Interviewer: What is the target?

Designer: A nitroreductase / dihydropteridine reductase from Weeksellaceae. The site consists mostly of loops, with lysines, arginines and a pair of neighbouring aromatic residues.

Interviewer: Here is the target sequence: MNFLEQMKKRYTVKKYNPQGKISEEQVAELKEILNLSPSSINSQPWNFIFINKPELKEQLAEASYFNKGKVLDSSHLIVFQVLRNPKDFEKQIEENLPEGSVNYYRSMVKPNGEDAVRAWMGHQVYLSLGVLLSACAAMGIDSTPMEGIETEKYDDILENSSYKTLFAVAIGKRDENDSNHPEITPKRRLKSEMVVLEP

The starting design is a 77-residue minibinder: MARELTDEDFDIIAREIENFIDSVKNPGAPSPYYDPDSIERPGSESPPPGMSEEELEEYIEAFLRYLKDLIERLLRR

Computed backbone of the complex, before any changes:
């Protein structure tokens, strides 16, 4: 199956098979793939927490609104975080990136103000989401991106104060009777054809 | 003066309640707020068909927690 067909078949799973586990080898591969995500100036303002311990999943599930079942029944939960403090972010890039990249940040990003910096850092984390969902599709792993979580409670439970949770992704194996399957719930597209610029 | 909800804030709240009610009344039906490629939102999720009464109660409680949080965030703006 080619990648286009894999992307046509993936969908946001709503019901997981609690017996459907992904392997330790697949998890290790996903961690490496996420770490290879591109970002503006290679800024990498993210952190990823992979969770499979039942006790921790139960605590996070109680902070997940409608998504409780997906958190409980999926094989793993991946929490996507961004550096909370722009000053910690600036220290990170000063220590790790070439001077030219740091100068770009200071001249083109930082002057726009802290709210704009936080949004820009969050954009990088959402770019990594696209990488993860695509990798899962290519690997035959079902996935559910979830903004519907109580992010402040996630942060309290995870006790990782340097970062702020933006969203999470459940990964695992779909239930055969999942109602969101494209044969039951057709995929909606707003355009019937792609926009093409003609010479 | 204390921060008050605007007409727009009330429209947001009302829309979320209407979407939730519609999803409960029409489990498994296509919805403009659900499709196979959406990121899962805090509200307006359709419960699966055939939920027990207990499972439905949990879905309602999850919505009420979300709605409370939404109102609190709107009051803070």
């Amino acid at each position: 199956m080619n990648f286009l067909e894999q992307m046509k078949k993936r969908y946001t799973v709503k019901k997981y098979n609690p017996q459907g586990k992904i392997s330790e080898e697949q998890v290790a591969e996903l961690k490496e793939i996420l770490n290879l995500s591109p970002s503006s100036i290679n800024s990498q303002p993210w952190n990823f927490i992979f969770i499979n311990k039942p006790e921790l999943k139960e605590q996070l599930a109680e902070a997940s609104y409608f998504n409780k079942g997906k958190v409980l029944d999926s094989s793993h939960l991946i929490v996507f975080q961004v550096l909370r403090n722009p000053k910690d972010f600036e220290k990170q890039i000063e220590e790790n990136l070439p001077e030219g990249s740091v100068n770009y940040y200071r001249s083109m990003v930082k002057p726009n103000g802290e709210d704009a910096v936080r949004a820009w850092m969050g954009h990088q984390v959402y770019l990594s989401l696209g990488v993860l969902l695509s990798a899962c599709a290519a690997m035959g792993i079902d996935s559910t991106p979830m903004e519907g979580i109580e992010t402040e409670k996630y942060d309290d439970i995870l006790e990782n104060s340097s970062y702020k949770t933006l969203f999470a992704v459940a990964i695992g194996k779909r239930d055969e009777n999942d109602s969101n399957h494209p044969e039951i719930t057709p995929k909606r597209r707003l355009k019937s054809e792609m926009v093409v610029l003609e010479p | 003066m204390a921060r008050e909800l605007t007409d727009e804030d009330f429209d947001i709240i009302a829309r979320e309640i209407e979407n939730f009610i519609d999803s409960v009344k029409n489990p498994g039906a296509p919805s403009p707020y659900y499709d196979p490629d959406s990121i899962e939102r805090p509200g307006s999720e359709s419960p699966p068909p055939g939920m027990s009464e207990e499972e439905l109660e949990e879905y309602i409680e999850a919505f009420l927690r979300y709605l409370k949080d939404l109102i609190e965030r709107l009051l803070r703006r």

What are the comparisons based on?

Designer: All structures and outcomes are computed, and none is confirmed by experiment. Each step is compared with the incumbent, the best design so far. Initially that is the starting design, which has no reliably predicted position on the target.

Interviewer: Step 1 makes Y34→D and E45→D in the binder's loop, and R65→K in its second helix. What happens?

Designer: Predicted affinity rises, and this becomes the incumbent. The binder now has a defined position. Its D34 rests against target T185, D45 forms salt bridges with target K14 and K70, and K65 pairs with target E150. Acidic residues plausibly suit this lysine-rich surface, but the three substitutions share the credit.

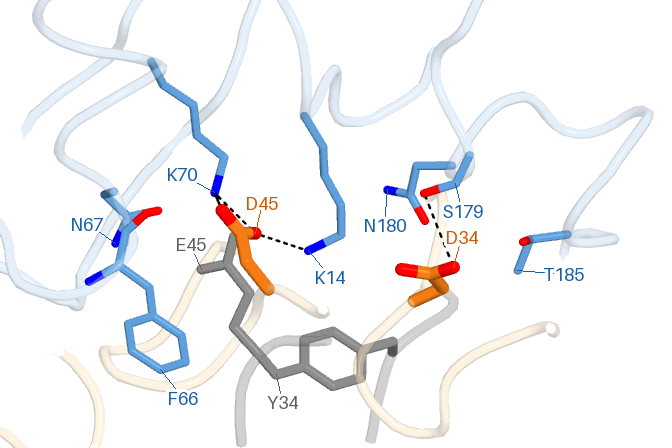
Y34→D and E45→D near target K14, K70 and T185, with old side chains gray, new ones orange and target residues blue. Only one of the repeated predictions is pictured each time, with dashes for its possible hydrogen bonds; only those that persist from model to model count as bonds in the text.

Interviewer: Step 2 pairs E40→Q in the loop with D69→Y in the helix.

Designer: Predicted affinity holds about level, so the incumbent stays. Binder Q40 trades salt bridges with target K14 and K70 for a hydrogen bond to K70, keeping its backbone bonds. Binder Y69 loses the aspartate's hydrogen bond to target Y65. Neither acid seems essential, unless the effects cancel.

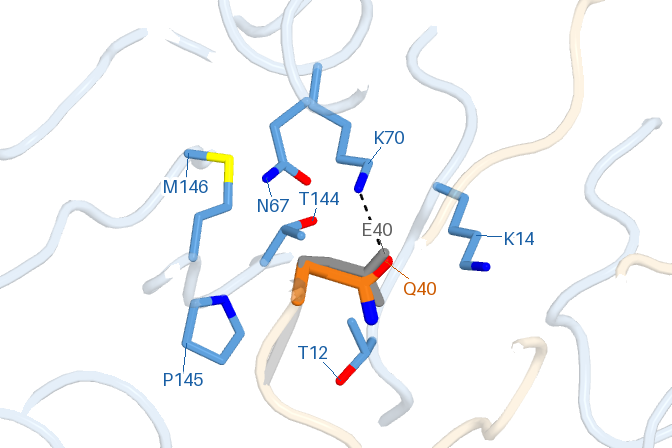
E40→Q among target K14, K70 and M146.

Interviewer: And step 3, R41→G in the loop with A62→V in the helix?

Designer: Predicted affinity increases greatly, and both are kept. Binder V62 reaches target Y65 and F66, where alanine met only F66. Binder G41 retains the backbone hydrogen bond to target N67. Fuller hydrophobic packing or a more easily bent loop could be responsible.

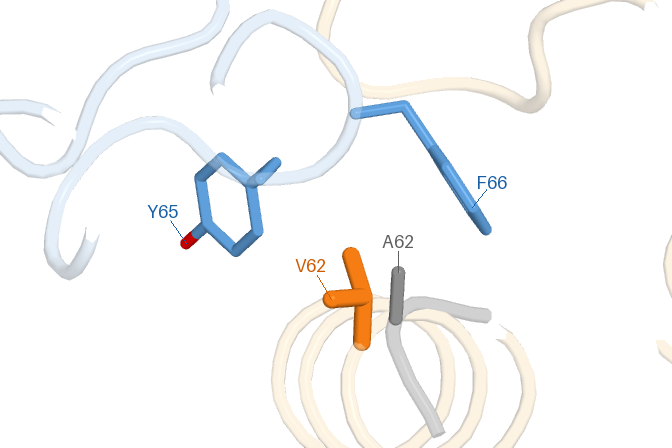
A62→V beside target Y65 and F66.

Interviewer: Step 4 is F63→W, in the helix.

Designer: That is expected to hurt, and phenylalanine stays. Either ring lies against target F66, so the contacts leave the loss unexplained.

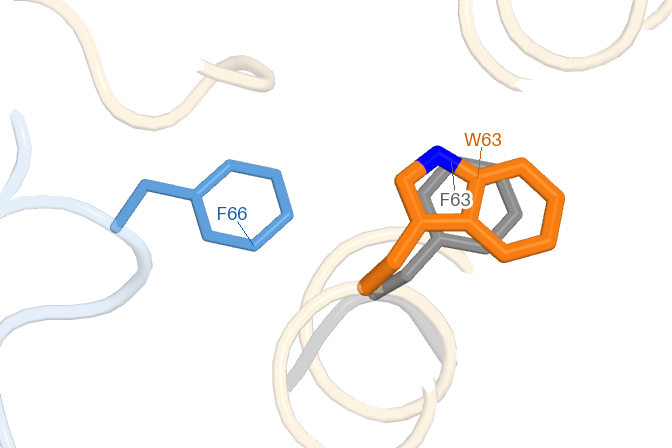
F63→W next to target F66.

Interviewer: What about step 5, which restores two starting residues through D34→Y and V62→A?

Designer: Predicted affinity falls sharply, and both are rejected. In the incumbent, D34 has a salt bridge to target K14 and hydrogen bonds to S179 and R188, all of which tyrosine loses. Binder A62 no longer reaches target Y65. Either substitution could account for the fall.

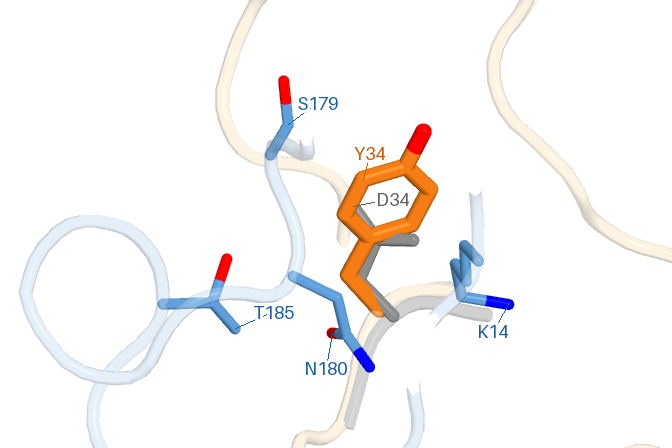
D34→Y near target K14, S179 and N180.

Interviewer: Step 6 replaces two loop serines, S38→A and S44→L.

Designer: The pair is expected to help and joins the incumbent. Binder position 38 bonds to target T12 through its backbone, which needs no hydroxyl. Position 44 still touches target F66. Leucine may offer that ring more nonpolar surface, though its effect is not isolated.

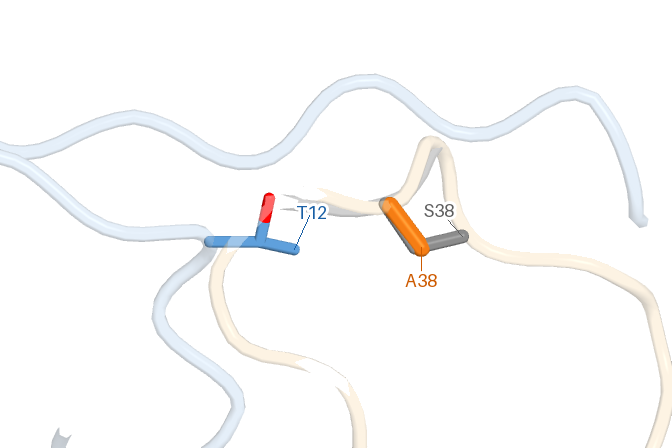
S38→A beside target T12.

Interviewer: How does step 7 fare, with E40→W and P42→S in the loop?

Designer: Predicted affinity decreases steeply, so neither is kept. Binder W40 preserves the backbone bonds but loses the salt bridges. S42 only grazes target G148, where proline sat against Y65 and G148, and binder I39 loses contact with target M146. A bulky ring and the loss of proline's rigidity may both distort the loop.

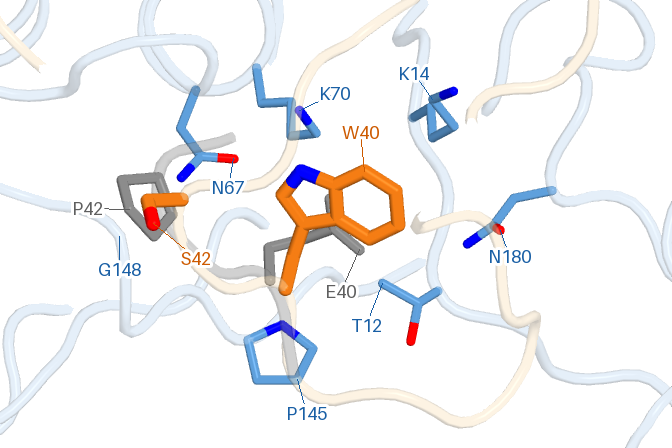
E40→W and P42→S near target K14, K70 and G148.

Interviewer: Step 8 tries E40→V alone.

Designer: Predicted affinity increases, and valine is carried forward. It gives up the salt bridges but nestles against target K14, N67 and M146, keeping backbone bonds to P145, E147 and G148. Binder Y33 also gains a backbone bond to target K14. Alongside the glutamine and tryptophan variants, this suggests that compact fit matters more here than charge.

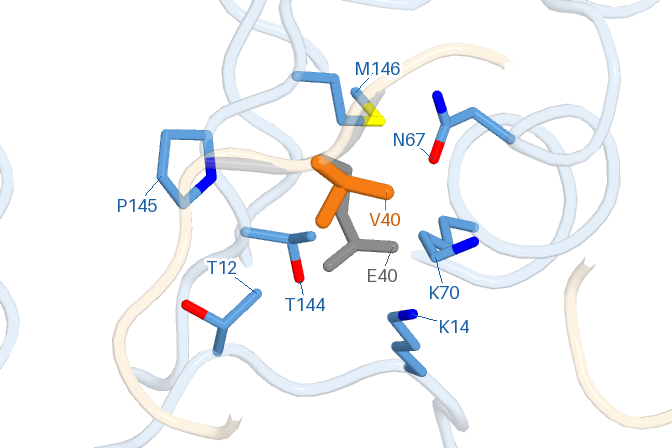
E40→V among target K14, N67 and M146.

Interviewer: Step 9 combines P36→I, G41→Q and L44→W, all in the loop.

Designer: There is a large fall in predicted affinity, and all three are discarded. Binder I36 loses proline's contact with target P186 and a hydrogen bond to T12. Q41 bonds to target E147 instead of N67, while W44 stays on target F66. Replacing both proline and glycine may reshape the loop, but no single cause is established.

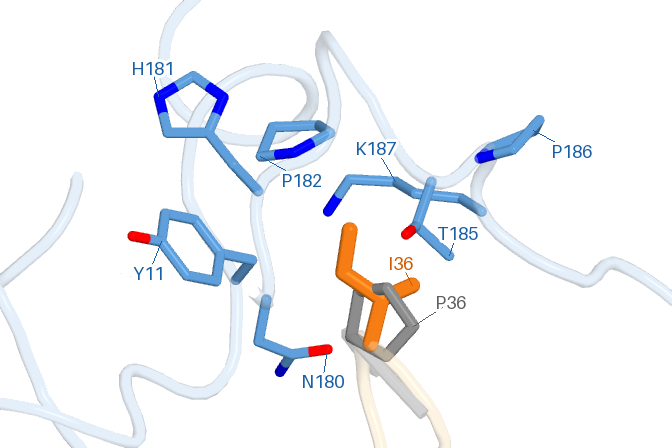
P36→I near target Y11, P182 and P186.

Interviewer: What does the helix substitution K65→W do in step 10?

Designer: It leaves predicted affinity about the same, and lysine remains. Tryptophan still touches target Y65 and replaces the salt bridge to E150 with a hydrogen bond and packing. It also removes a positive charge near target K153, so gains and losses may balance.

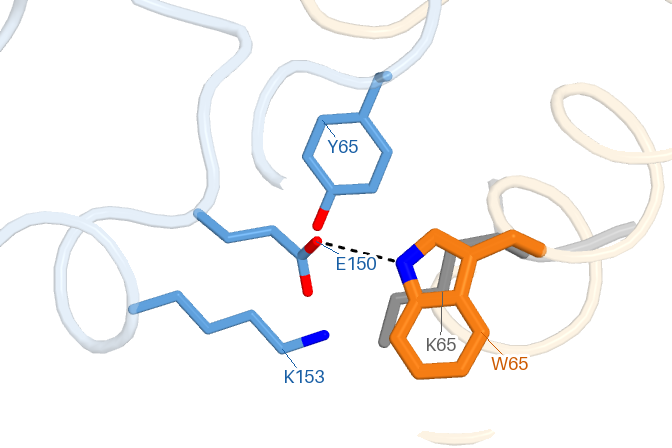
K65→W beside target Y65, E150 and K153.

Interviewer: Step 11 puts two acids in the loop, Y33→D and P36→D.

Designer: They are expected to hurt badly, and the incumbent stands. Binder position 33 loses its backbone bond to target K14, while position 36 loses its bonds to target T12 and its contact with P182 and P186. A new salt bridge from binder D37 to target R10 apparently cannot compensate.

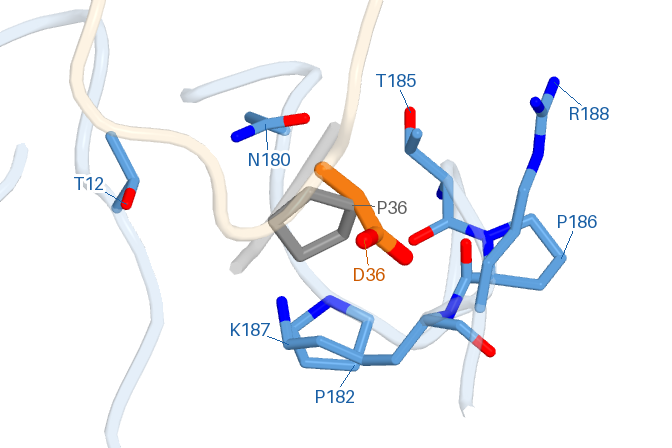
P36→D near target T12, P182 and P186.

Interviewer: And L44→F in the loop, step 12?

Designer: Predicted affinity falls, so leucine stays. Both side chains meet target F66, but with phenylalanine, binder D45 no longer does. The rigid ring may fit less comfortably, although the contacts do not settle it.

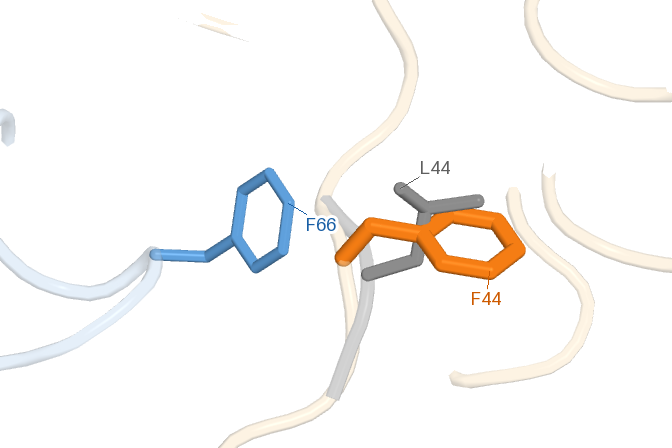
L44→F next to target F66.

Interviewer: Step 13 is V62→L, in the helix.

Designer: Predicted affinity is essentially unchanged, and valine is retained. Leucine keeps target F66 but loses Y65, so that contact alone is unlikely to explain steps 3 and 5. Binder D45 also leaves target F66, which cautions against blaming the same loss for step 12.

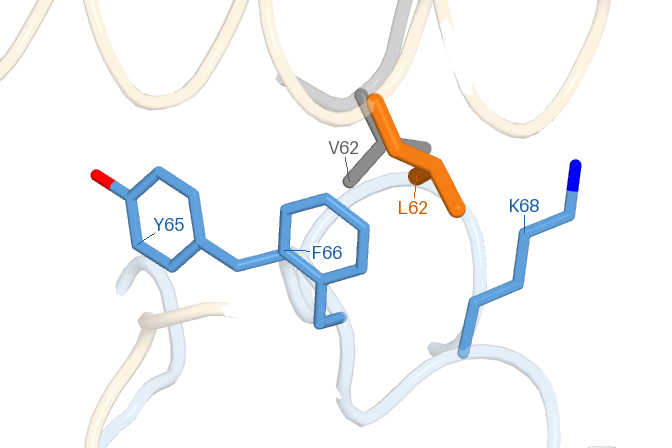
V62→L beside target Y65, F66 and K68.

Interviewer: Step 14 makes P30→N, P36→K and D37→A in the loop. What follows?

Designer: A large decrease in predicted affinity, and none is adopted. Binder K36 adds hydrogen bonds to target N180 and T185, but A37 forfeits salt bridges to target K187 and R189, and N30 leaves target S179. The lost charge pairing or proline rigidity may outweigh the new bonds.

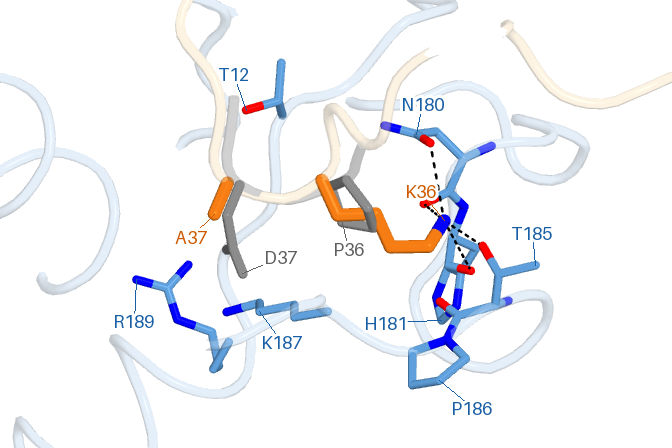
P36→K and D37→A near target N180, K187 and R189.

Interviewer: Step 15 shortens a loop side chain with I39→V.

Designer: Predicted affinity hardly moves, and isoleucine stays. Both lie against target P145, M146 and E147, so the extra carbon appears dispensable.

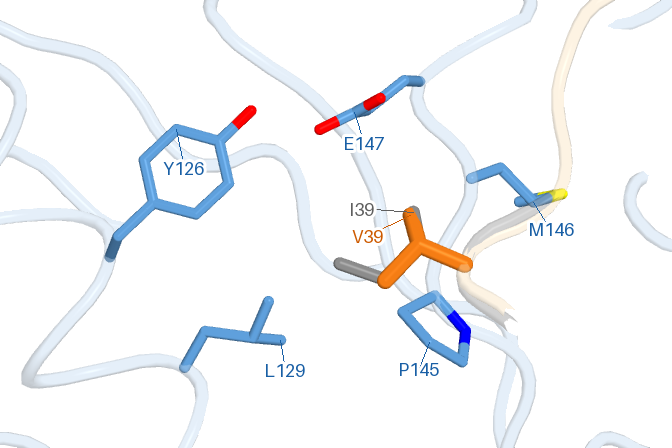
I39→V beside target P145, M146 and E147.

Interviewer: Step 16 has D35→T in the loop, with E58→Q and V62→F in the helix.

Designer: Predicted affinity falls a long way, and the set is rejected. The binder can no longer be placed reliably, so its new contacts are unknown. In the incumbent, D35 pairs with target R188, E58 just brushes target K68, and V62 meets the target's aromatic pair. A lost salt bridge or crowding by phenylalanine is plausible.

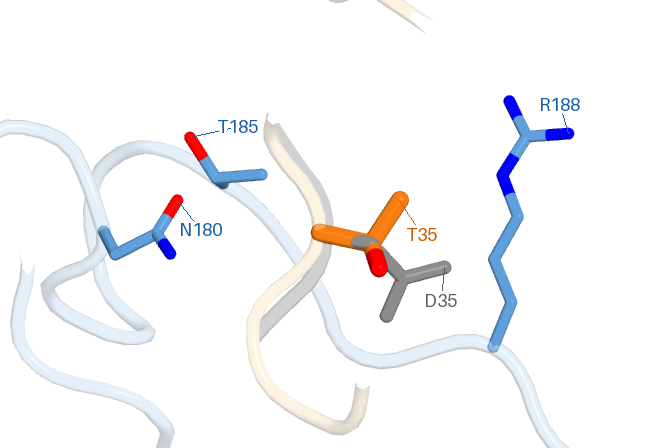
D35→T near target N180, T185 and R188.

Interviewer: What about step 17, A29→E in the loop and F63→I in the helix?

Designer: Predicted affinity decreases, and the incumbent holds. Binder position 29 has no lasting target contact either way, while I63 still touches target F66. Together with step 4, this hints at a preference for phenylalanine, though the added charge could contribute.

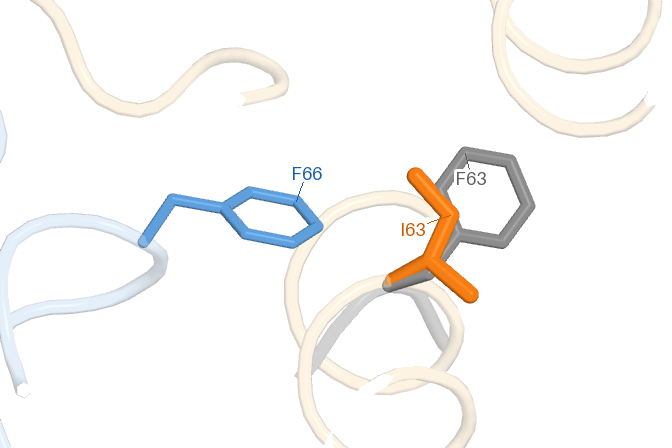
F63→I next to target F66.

Interviewer: Which design is best overall?

Designer: The incumbent from step 8, carrying Y34→D, S38→A, E40→V, R41→G, S44→L, E45→D, A62→V and R65→K. Its interface is confidently modelled, and its predicted affinity is far above the starting design's.

Its sequence is: MARELTDEDFDIIAREIENFIDSVKNPGAPSPYDDPDAIVGPGLDSPPPGMSEEELEEYIEVFLKYLKDLIERLLRR

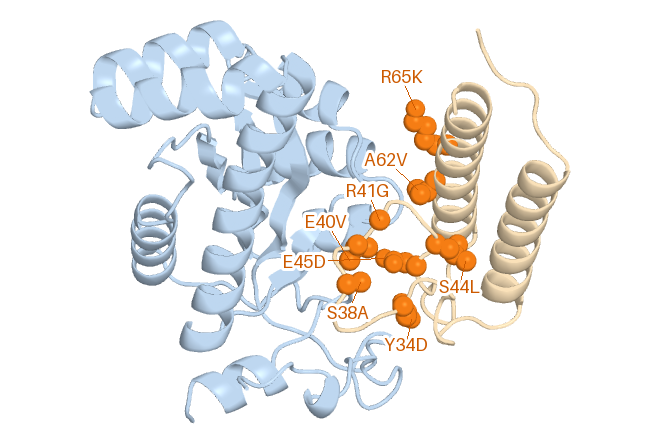
The whole final complex, with the target pale blue, the binder pale orange and side chains that differ from the start as orange spheres.

Interviewer: What does this target want from a binder?

Designer: The predictions favor a loop whose backbone bonds to target T12, N67, P145, E147 and G148, with aspartates at binder positions 34, 35, 37 and 45 facing the target's lysines and arginines. Binder positions 39 and 40 suit branched nonpolar side chains, and valine at 40 is the only gain traced to a single substitution. Around target Y65 and F66, the predictions favor leucine at binder position 44, valine or leucine at 62, and phenylalanine at 63, while binder position 65 is more tolerant.

They argue against enlarging binder L44 or F63. They also disfavor removing the loop's aspartates or replacing its P36, G41 and P42, which probably set its shape, although that evidence comes from combined substitutions.